# Side-chain replacements in a minibinder for phosphoenolpyruvate–glycerone phosphotransferase

The target was phosphoenolpyruvate–glycerone phosphotransferase from Actinomycetes.

Target sequence: MVGLVLVSHSAGLATEAVALVLGIAGRDPPVAAAGGTDDGRLGTSLDLIEAAVRAVDQGDGVVLVPDLGSSVLTCRLVEEPGRVVVADVPFVEGAIAAAVTAGTGASLADVLAAAEEARAFRKL

Starting binder sequence: SGVERFRRRIAELAREAGEVSPEVARDLRELAAADVERFGSVADDEGMDYLFEFYADDVSQAIERLR

Folding the sequences together gives this model.
Amino acid sequence: MVGLVLVSHSAGLATEAVALVLGIAGRDPPVAAAGGTDDGRLGTSLDLIEAAVRAVDQGDGVVLVPDLGSSVLTCRLVEEPGRVVVADVPFVEGAIAAAVTAGTGASLADVLAAAEEARAFRKL
Amino acid sequence: SGVERFRRRIAELAREAGEVSPEVARDLRELAAADVERFGSVADDEGMDYLFEFYADDVSQAIERLR
């Protein structure tokens, strides 16, 4: 299955976002949080992102979902075209769409496309 | 203003990052400009300073990795 890493400057936000995503999408897709610095402060950590990628990578690729624009900078250093890709999408809606699609056994390209459809989602 | 200070600090950070990686400098400029568009009219000065600190930390990690 395609793996997901939810990247946030807040460890708590990343952890609770994963819990929400798995609650909606079900337990099948591998989803991990990469939030905060190595010592738990606000920020990102390349080491935590890389560890989360390894934890969810089953050989079918990984999608990184950043919470804010600045976290894209650390995500892009981990990016590997065709294997580890960044989704420029709304954090929660994009992660849910990606997780639901990953849980069907869809390809990396299809999971990324599903996440990108969330750009058009509205709450009203 | 906080937005003016943010723009000046991002420009300086991007010049420094560009000495190591033109790609990081380009991404930094594009992402920061989008954040000003999204948050610049609603964030107070302290919020803009806080947002800069996220960029400073993330760029520092990027530069350290690429050296």

All structures and outcomes were computed predictions, and none was measured in a laboratory.

1. The first round made the replacement D58N in binder helix 3, and predicted affinity was higher than for the starting design. Aspartate had formed hydrogen bonds with target H9, T44 and S70 while resting against L73 and T74. Asparagine kept these partners but bonded to the backbone of S70. Its neutral amide can donate as well as accept hydrogen bonds, which probably suited this site better than a carboxylate. D58N was carried forward.

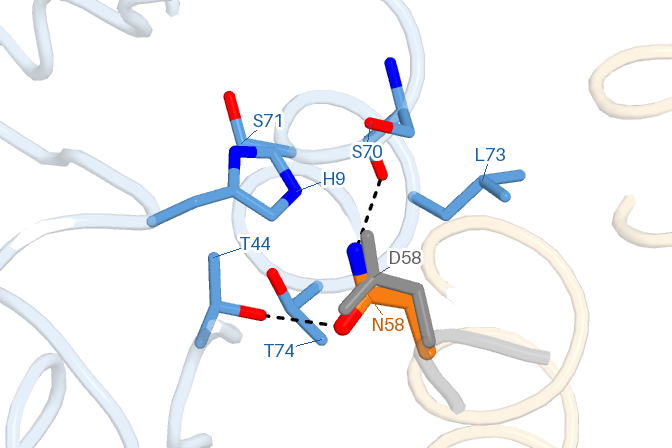
D58N near target H9, T44 and S70, with the old side chain in gray, the new one in orange and target residues in blue. In every panel, a dashed line is a polar contact in that particular model; a bond that most other predictions lack is treated as absent in the text.

2. With A62V, one turn further along helix 3, the binder was predicted to bind more tightly. Alanine had touched only target L77, whereas valine also reached T74. The added methyl groups seemed to fill spare room, outweighing a lost contact between binder N58 and target L73. A62V was kept.

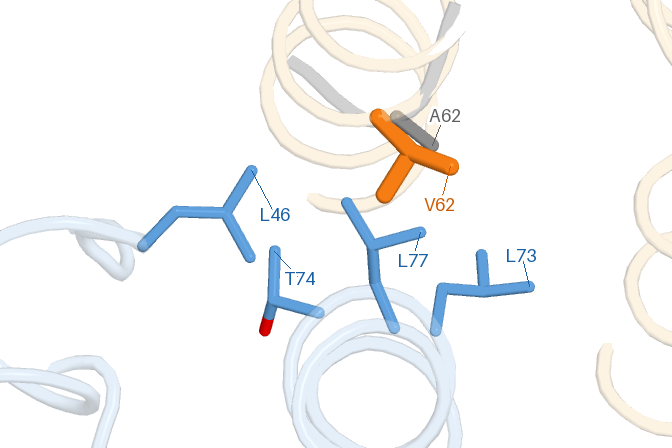
A62V beside target L73, T74 and L77.

3. L31Y in helix 2, combined with R65L in helix 3, ranked far lower than the best design so far. Binder L31 had nestled against target G69, V72 and L73, while R65 had lain along target L46 and L77 and formed salt bridges with D47 and E50. The variant could not be placed reliably on the target, so its contacts offered no explanation. Both replacements were dropped.

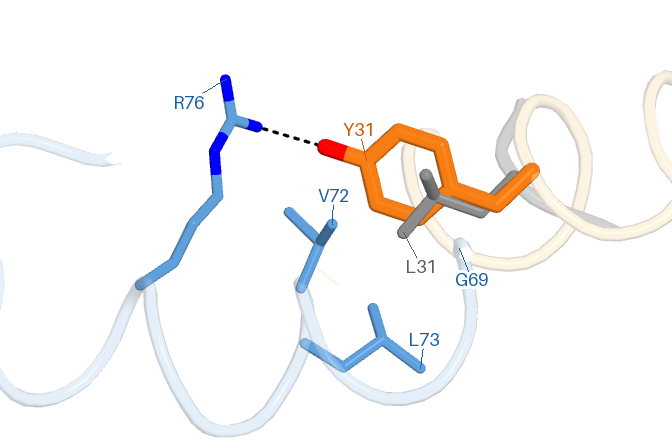
L31Y with target G69, V72, L73 and R76.

4. The pairing of A43L, in a binder loop, and Y50V, in helix 3, came out ahead in the prediction. Neither residue at position 43 made a lasting contact with the target, and valine gave up the tyrosine's contact with target L42. The contacts did not explain the gain, and neither replacement could be credited alone. Both joined the best design so far.

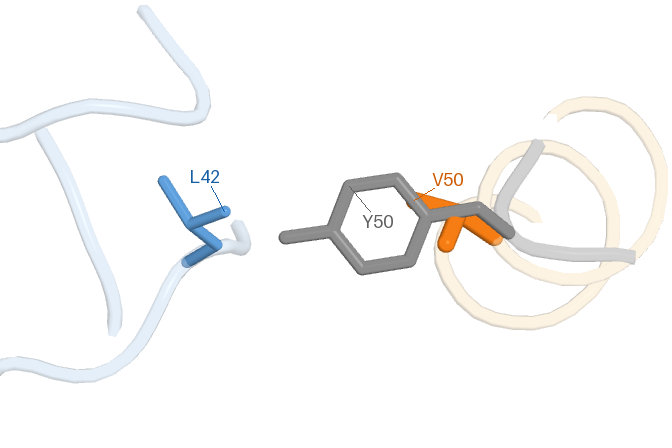
Y50V next to target L42.

5. After V62M in helix 3, predicted affinity was much lower. Methionine retained the valine's contacts with target T74 and L77 and added L73, but binder N58 lost its hydrogen bond to target H9. The longer side chain may have crowded the interface and disturbed the polar contacts one turn away. Valine stayed.

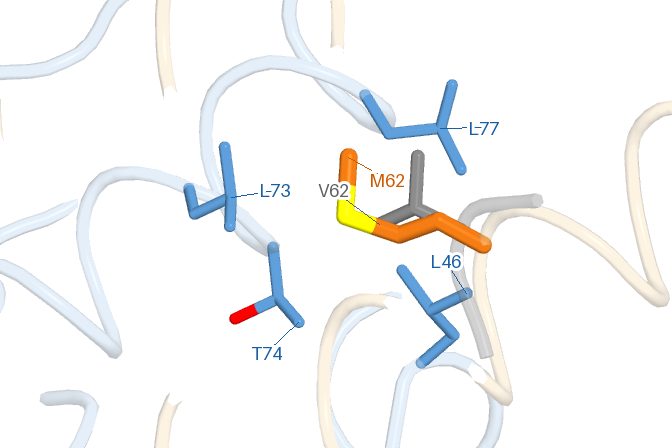
V62M among target L46, L73, T74 and L77.

6. A variant carrying Y55D and R65H, both in helix 3, was predicted to bind far worse and was discarded. Binder Y55 had covered target G69, S70 and L73, and R65 had paired with target D47 and E50. Aspartate lacks the aromatic surface of tyrosine, and histidine is shorter than arginine and mostly uncharged. Either loss could have mattered, but the prediction gave no trustworthy arrangement of the complex.

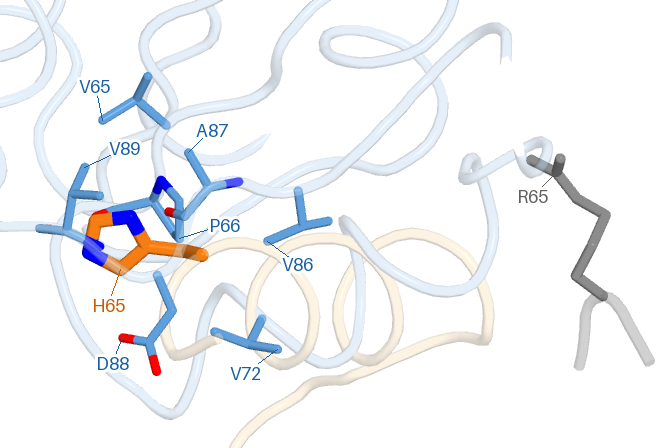
R65H, with the variant laid onto the earlier design's pose and target V65, P66, V72 and V86 to V89 drawn.

7. Tested alone, R65L was predicted to bind more weakly. Leucine still met target L77 but no longer reached L46 and could not form the salt bridges with D47 and E50. Arginine appeared to do two jobs, with its aliphatic stem against the leucines and its charged tip at the acids, and it was retained. The drop was smaller than in round 3, suggesting that L31Y had added to the loss there.

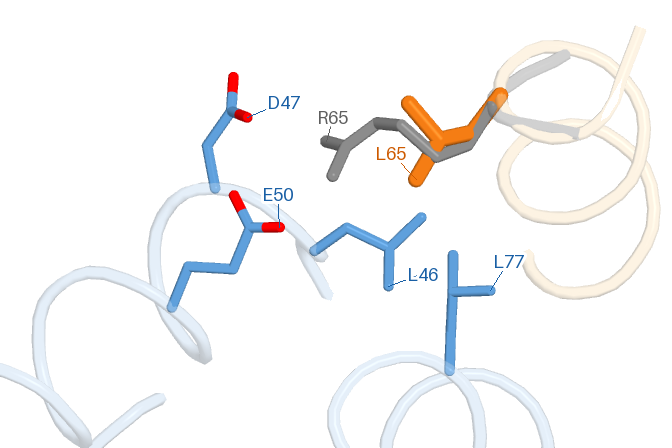
R65L facing target L46, D47, E50 and L77.

8. The adjacent helix 3 replacements F54M and Y55W came out far behind in the prediction. Methionine held the phenylalanine's contacts with target H9 and L42 but lost L68, while tryptophan covered target G69, S70 and L73 as tyrosine had. Elsewhere, binder V62 gained target L73 and binder L31 lost target G69. Removing one ring or enlarging the other may have shifted the fit, and neither change was adopted.

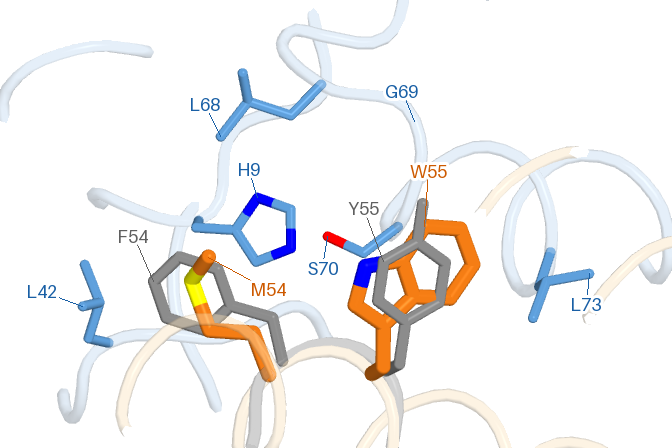
F54M and Y55W with target H9, L42, L68, G69, S70 and L73.

9. N58R ranked far lower than the best design so far. Asparagine had bonded to target H9, T44 and the S70 backbone, whereas no dependable binding position emerged for the arginine variant. A long, charged side chain was plausibly too much for a site that accommodated a compact amide. N58 remained.

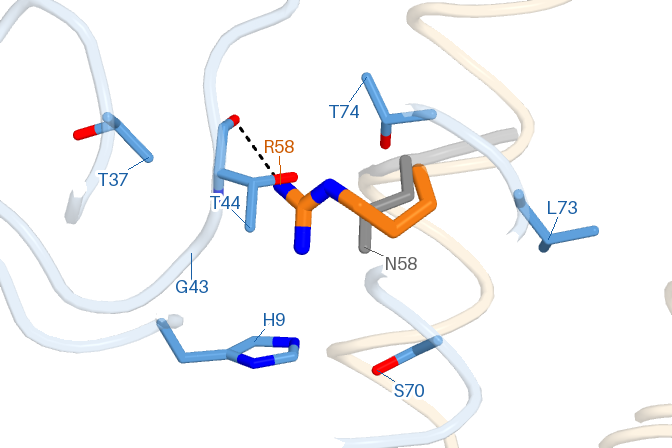
N58R amid target H9, T44, S70, L73 and T74.

10. With D27E and L31M together in helix 2, the design was predicted to bind much more weakly. Glutamate preserved the aspartate's salt bridge with target R76, and methionine kept target V72 and L73 but lost G69. Binder L28, Y55 and Q61 lost packing against target L73, G69 and L46, respectively, while helix 3 made new contacts with target L73 and T74. These seemingly mild replacements may have repositioned both helices, and the pair was set aside.

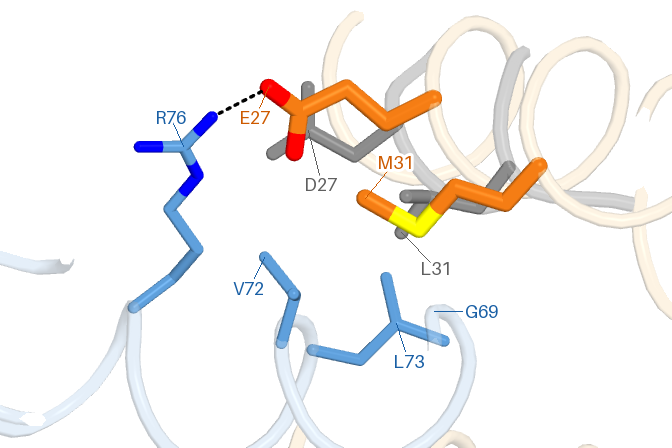
L31M and D27E opposite target G69, V72, L73 and R76.

11. Predicted affinity was lower with L66F, near the end of helix 3. Leucine had sat against target L77, which the phenyl ring only grazed. The larger, rigid side chain apparently could not turn to fit as closely, so leucine was kept.

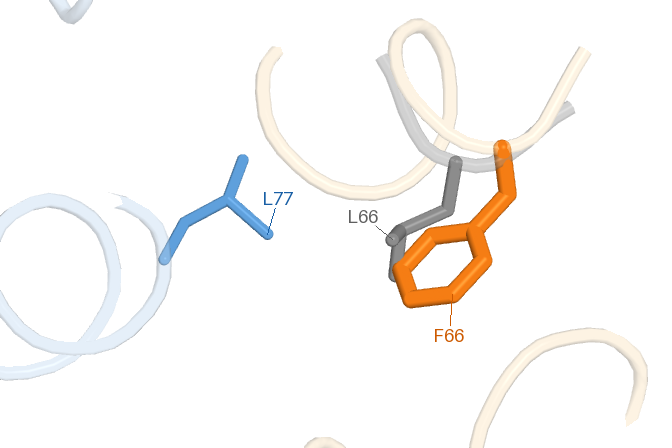
L66F alongside target L77.

12. D27W in helix 2 plus R65Y in helix 3 gave a design predicted to bind worse. Tryptophan lay against target L73 and R76, tyrosine touched target L46 and L77, and binder N58 regained target L73. However, the salt bridges to target R76, D47 and E50 were all gone. Aromatic contact seemed not to make up for the missing charge pairs, and the variant was dropped.

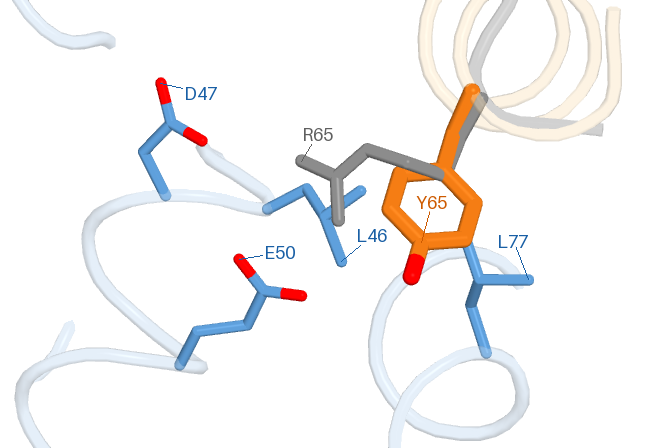
R65Y near target L46, D47, E50 and L77.

13. This round combined N58Y and V59L in helix 3, and the result ranked much lower. Tyrosine leaned on target L73, T74 and L77 but made none of the asparagine's hydrogen bonds. Binder V59 had only brushed target L73, and leucine found no stable partner. Binder F54 traded target L68 for G43, and binder L28 and Y55 also lost contacts. The missing hydrogen bonds were a likely cause, although V59L was not tested separately. Neither replacement was kept.

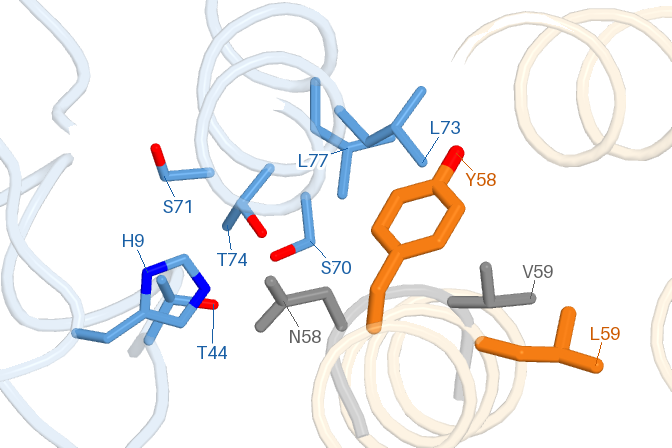
N58Y and V59L with target H9, T44, S70, L73, T74 and L77.

14. R65Y on its own came out behind in the prediction. Tyrosine contacted only target L77, forfeiting L46 and the salt bridges with D47 and E50. This matched the pattern for leucine in round 7 and supported the inference that the position needed both reach and positive charge. Arginine stayed in place.

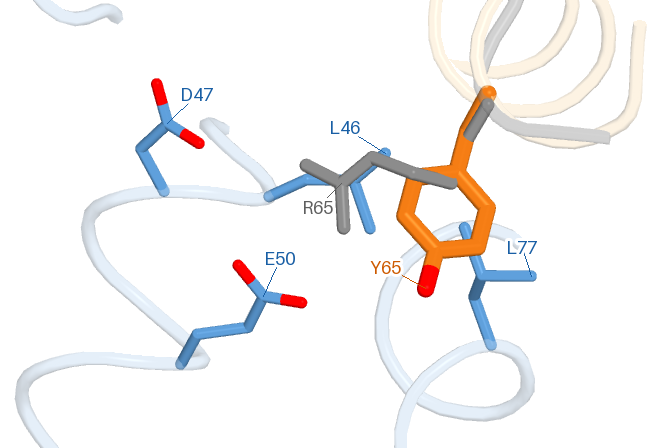
R65Y shown with target L46, D47, E50 and L77.

15. N58D restored the starting residue and was predicted to bind worse than the best design so far. Aspartate still formed hydrogen bonds with target H9, T44 and S70, but the bond to the S70 backbone was absent, and binder L28 lost target L73. As in round 1, the amide was preferred, perhaps because it could donate a hydrogen bond or cost less to bury. The reversal was not adopted.

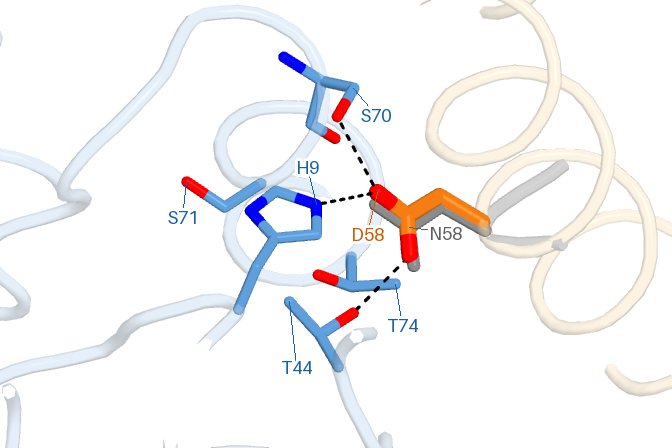
N58D beside target H9, T44, S70 and T74.

16. With N58T, predicted affinity was far lower. Threonine bonded to target T44 and T74 and touched L73, but lost the bonds to H9 and the S70 backbone. Binder F54 exchanged target L68 for G43, while binder V62 and R65 lost target T74 and L77, respectively. The short, branched side chain probably could not span the same partners as asparagine, which was retained.

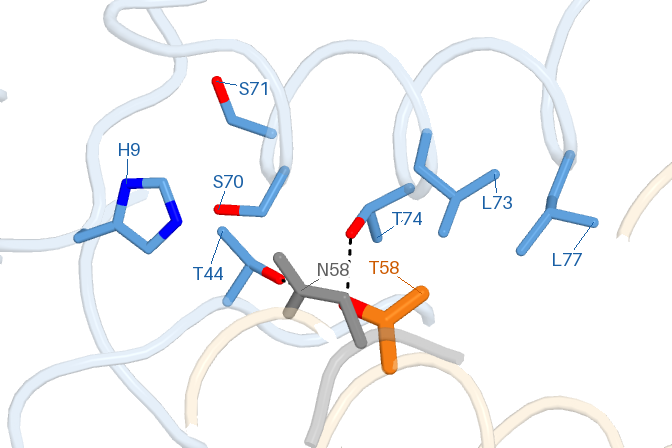
N58T among target H9, T44, S70, L73 and T74.

17. The helix 3 replacement F54S was predicted to bind more weakly. Phenylalanine had pressed against target H9, L42 and L68. Serine instead formed hydrogen bonds with target H9 and S70, while binder N58 lost its own bond to H9. The new polar contacts apparently did not repay the loss of the ring and may have competed with N58. F54 was left unchanged.

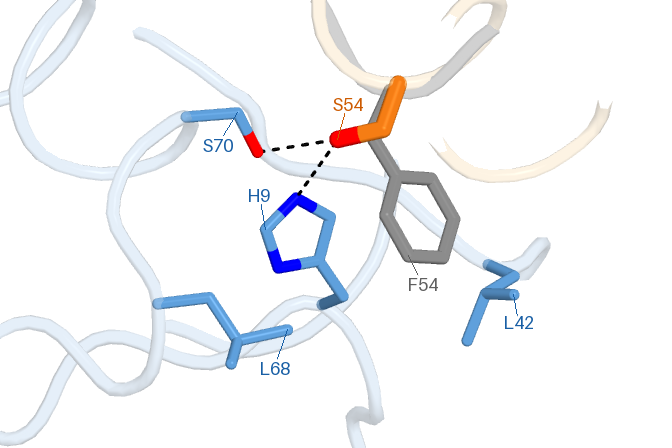
F54S near target H9, L42, L68 and S70.

18. L31I in helix 2, together with F54E in helix 3, was predicted to bind far worse. Isoleucine touched target G69, V72 and L73 as leucine had, while glutamate kept target H9 and L42 but lost L68. Binder E23 gained a salt bridge with target R76, but binder Y55 lost target G69 and N58 lost its bond to target H9. A charge beside the target's leucines was a plausible cause, though altered branching at position 31 could also have contributed. Both replacements were rejected.

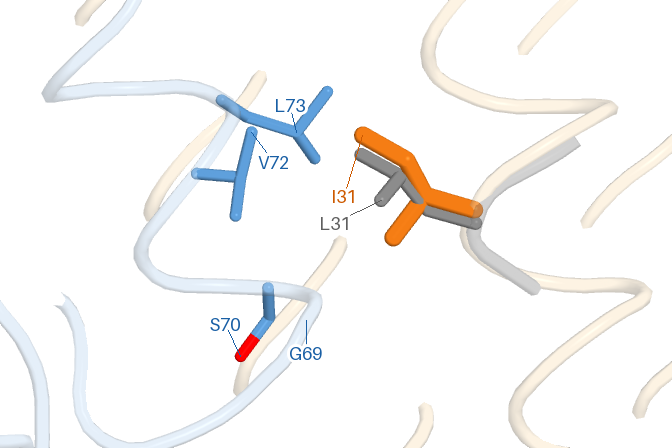
L31I against target G69, S70, V72 and L73.

The best design overall came from round 4 and carried A43L, Y50V, D58N and A62V. It ranked far higher than the starting design, and its interface was predicted with confidence.

Final binder sequence: SGVERFRRRIAELAREAGEVSPEVARDLRELAAADVERFGSVLDDEGMDVLFEFYADNVSQVIERLR

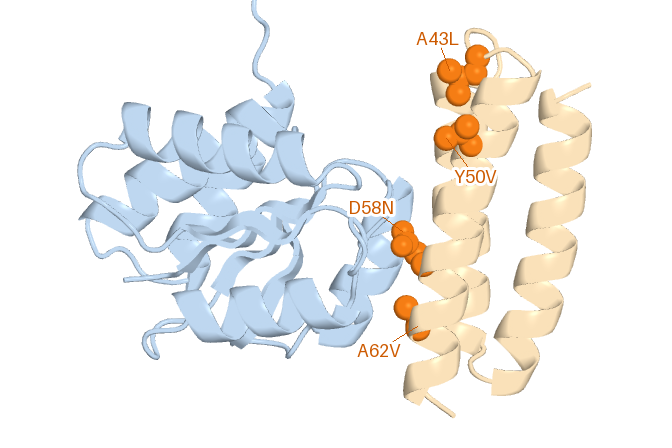
The whole final complex, with the target in pale blue, the binder in pale orange and the side chains that differ from the start as orange spheres.

The predictions favored an interface carried by binder helix 3 and centered on asparagine at position 58, bonded to target H9, T44 and the S70 backbone. Around it, they favored phenylalanine at 54 against target H9, L42 and L68, a compact valine at 62 against T74 and L77, and leucine at 66 against L77. Position 65 did best with a long, positive side chain that could cover target L46 and L77 and pair with D47 and E50. Binder Q61, which bonded to the backbone of target T44 and L46, was never varied.

On helix 2, binder D27 paired with target R76, while binder L28 and L31 joined Y55 of helix 3 in covering the patch around target L73. These preferences were less certain, because L28 was never replaced and the others changed only in pairs. The predictions argued against a charged, bulky or shortened residue at 58, a polar residue at 54, larger hydrophobic side chains at 62 or 66, and the exchange of salt bridges for nonpolar contact.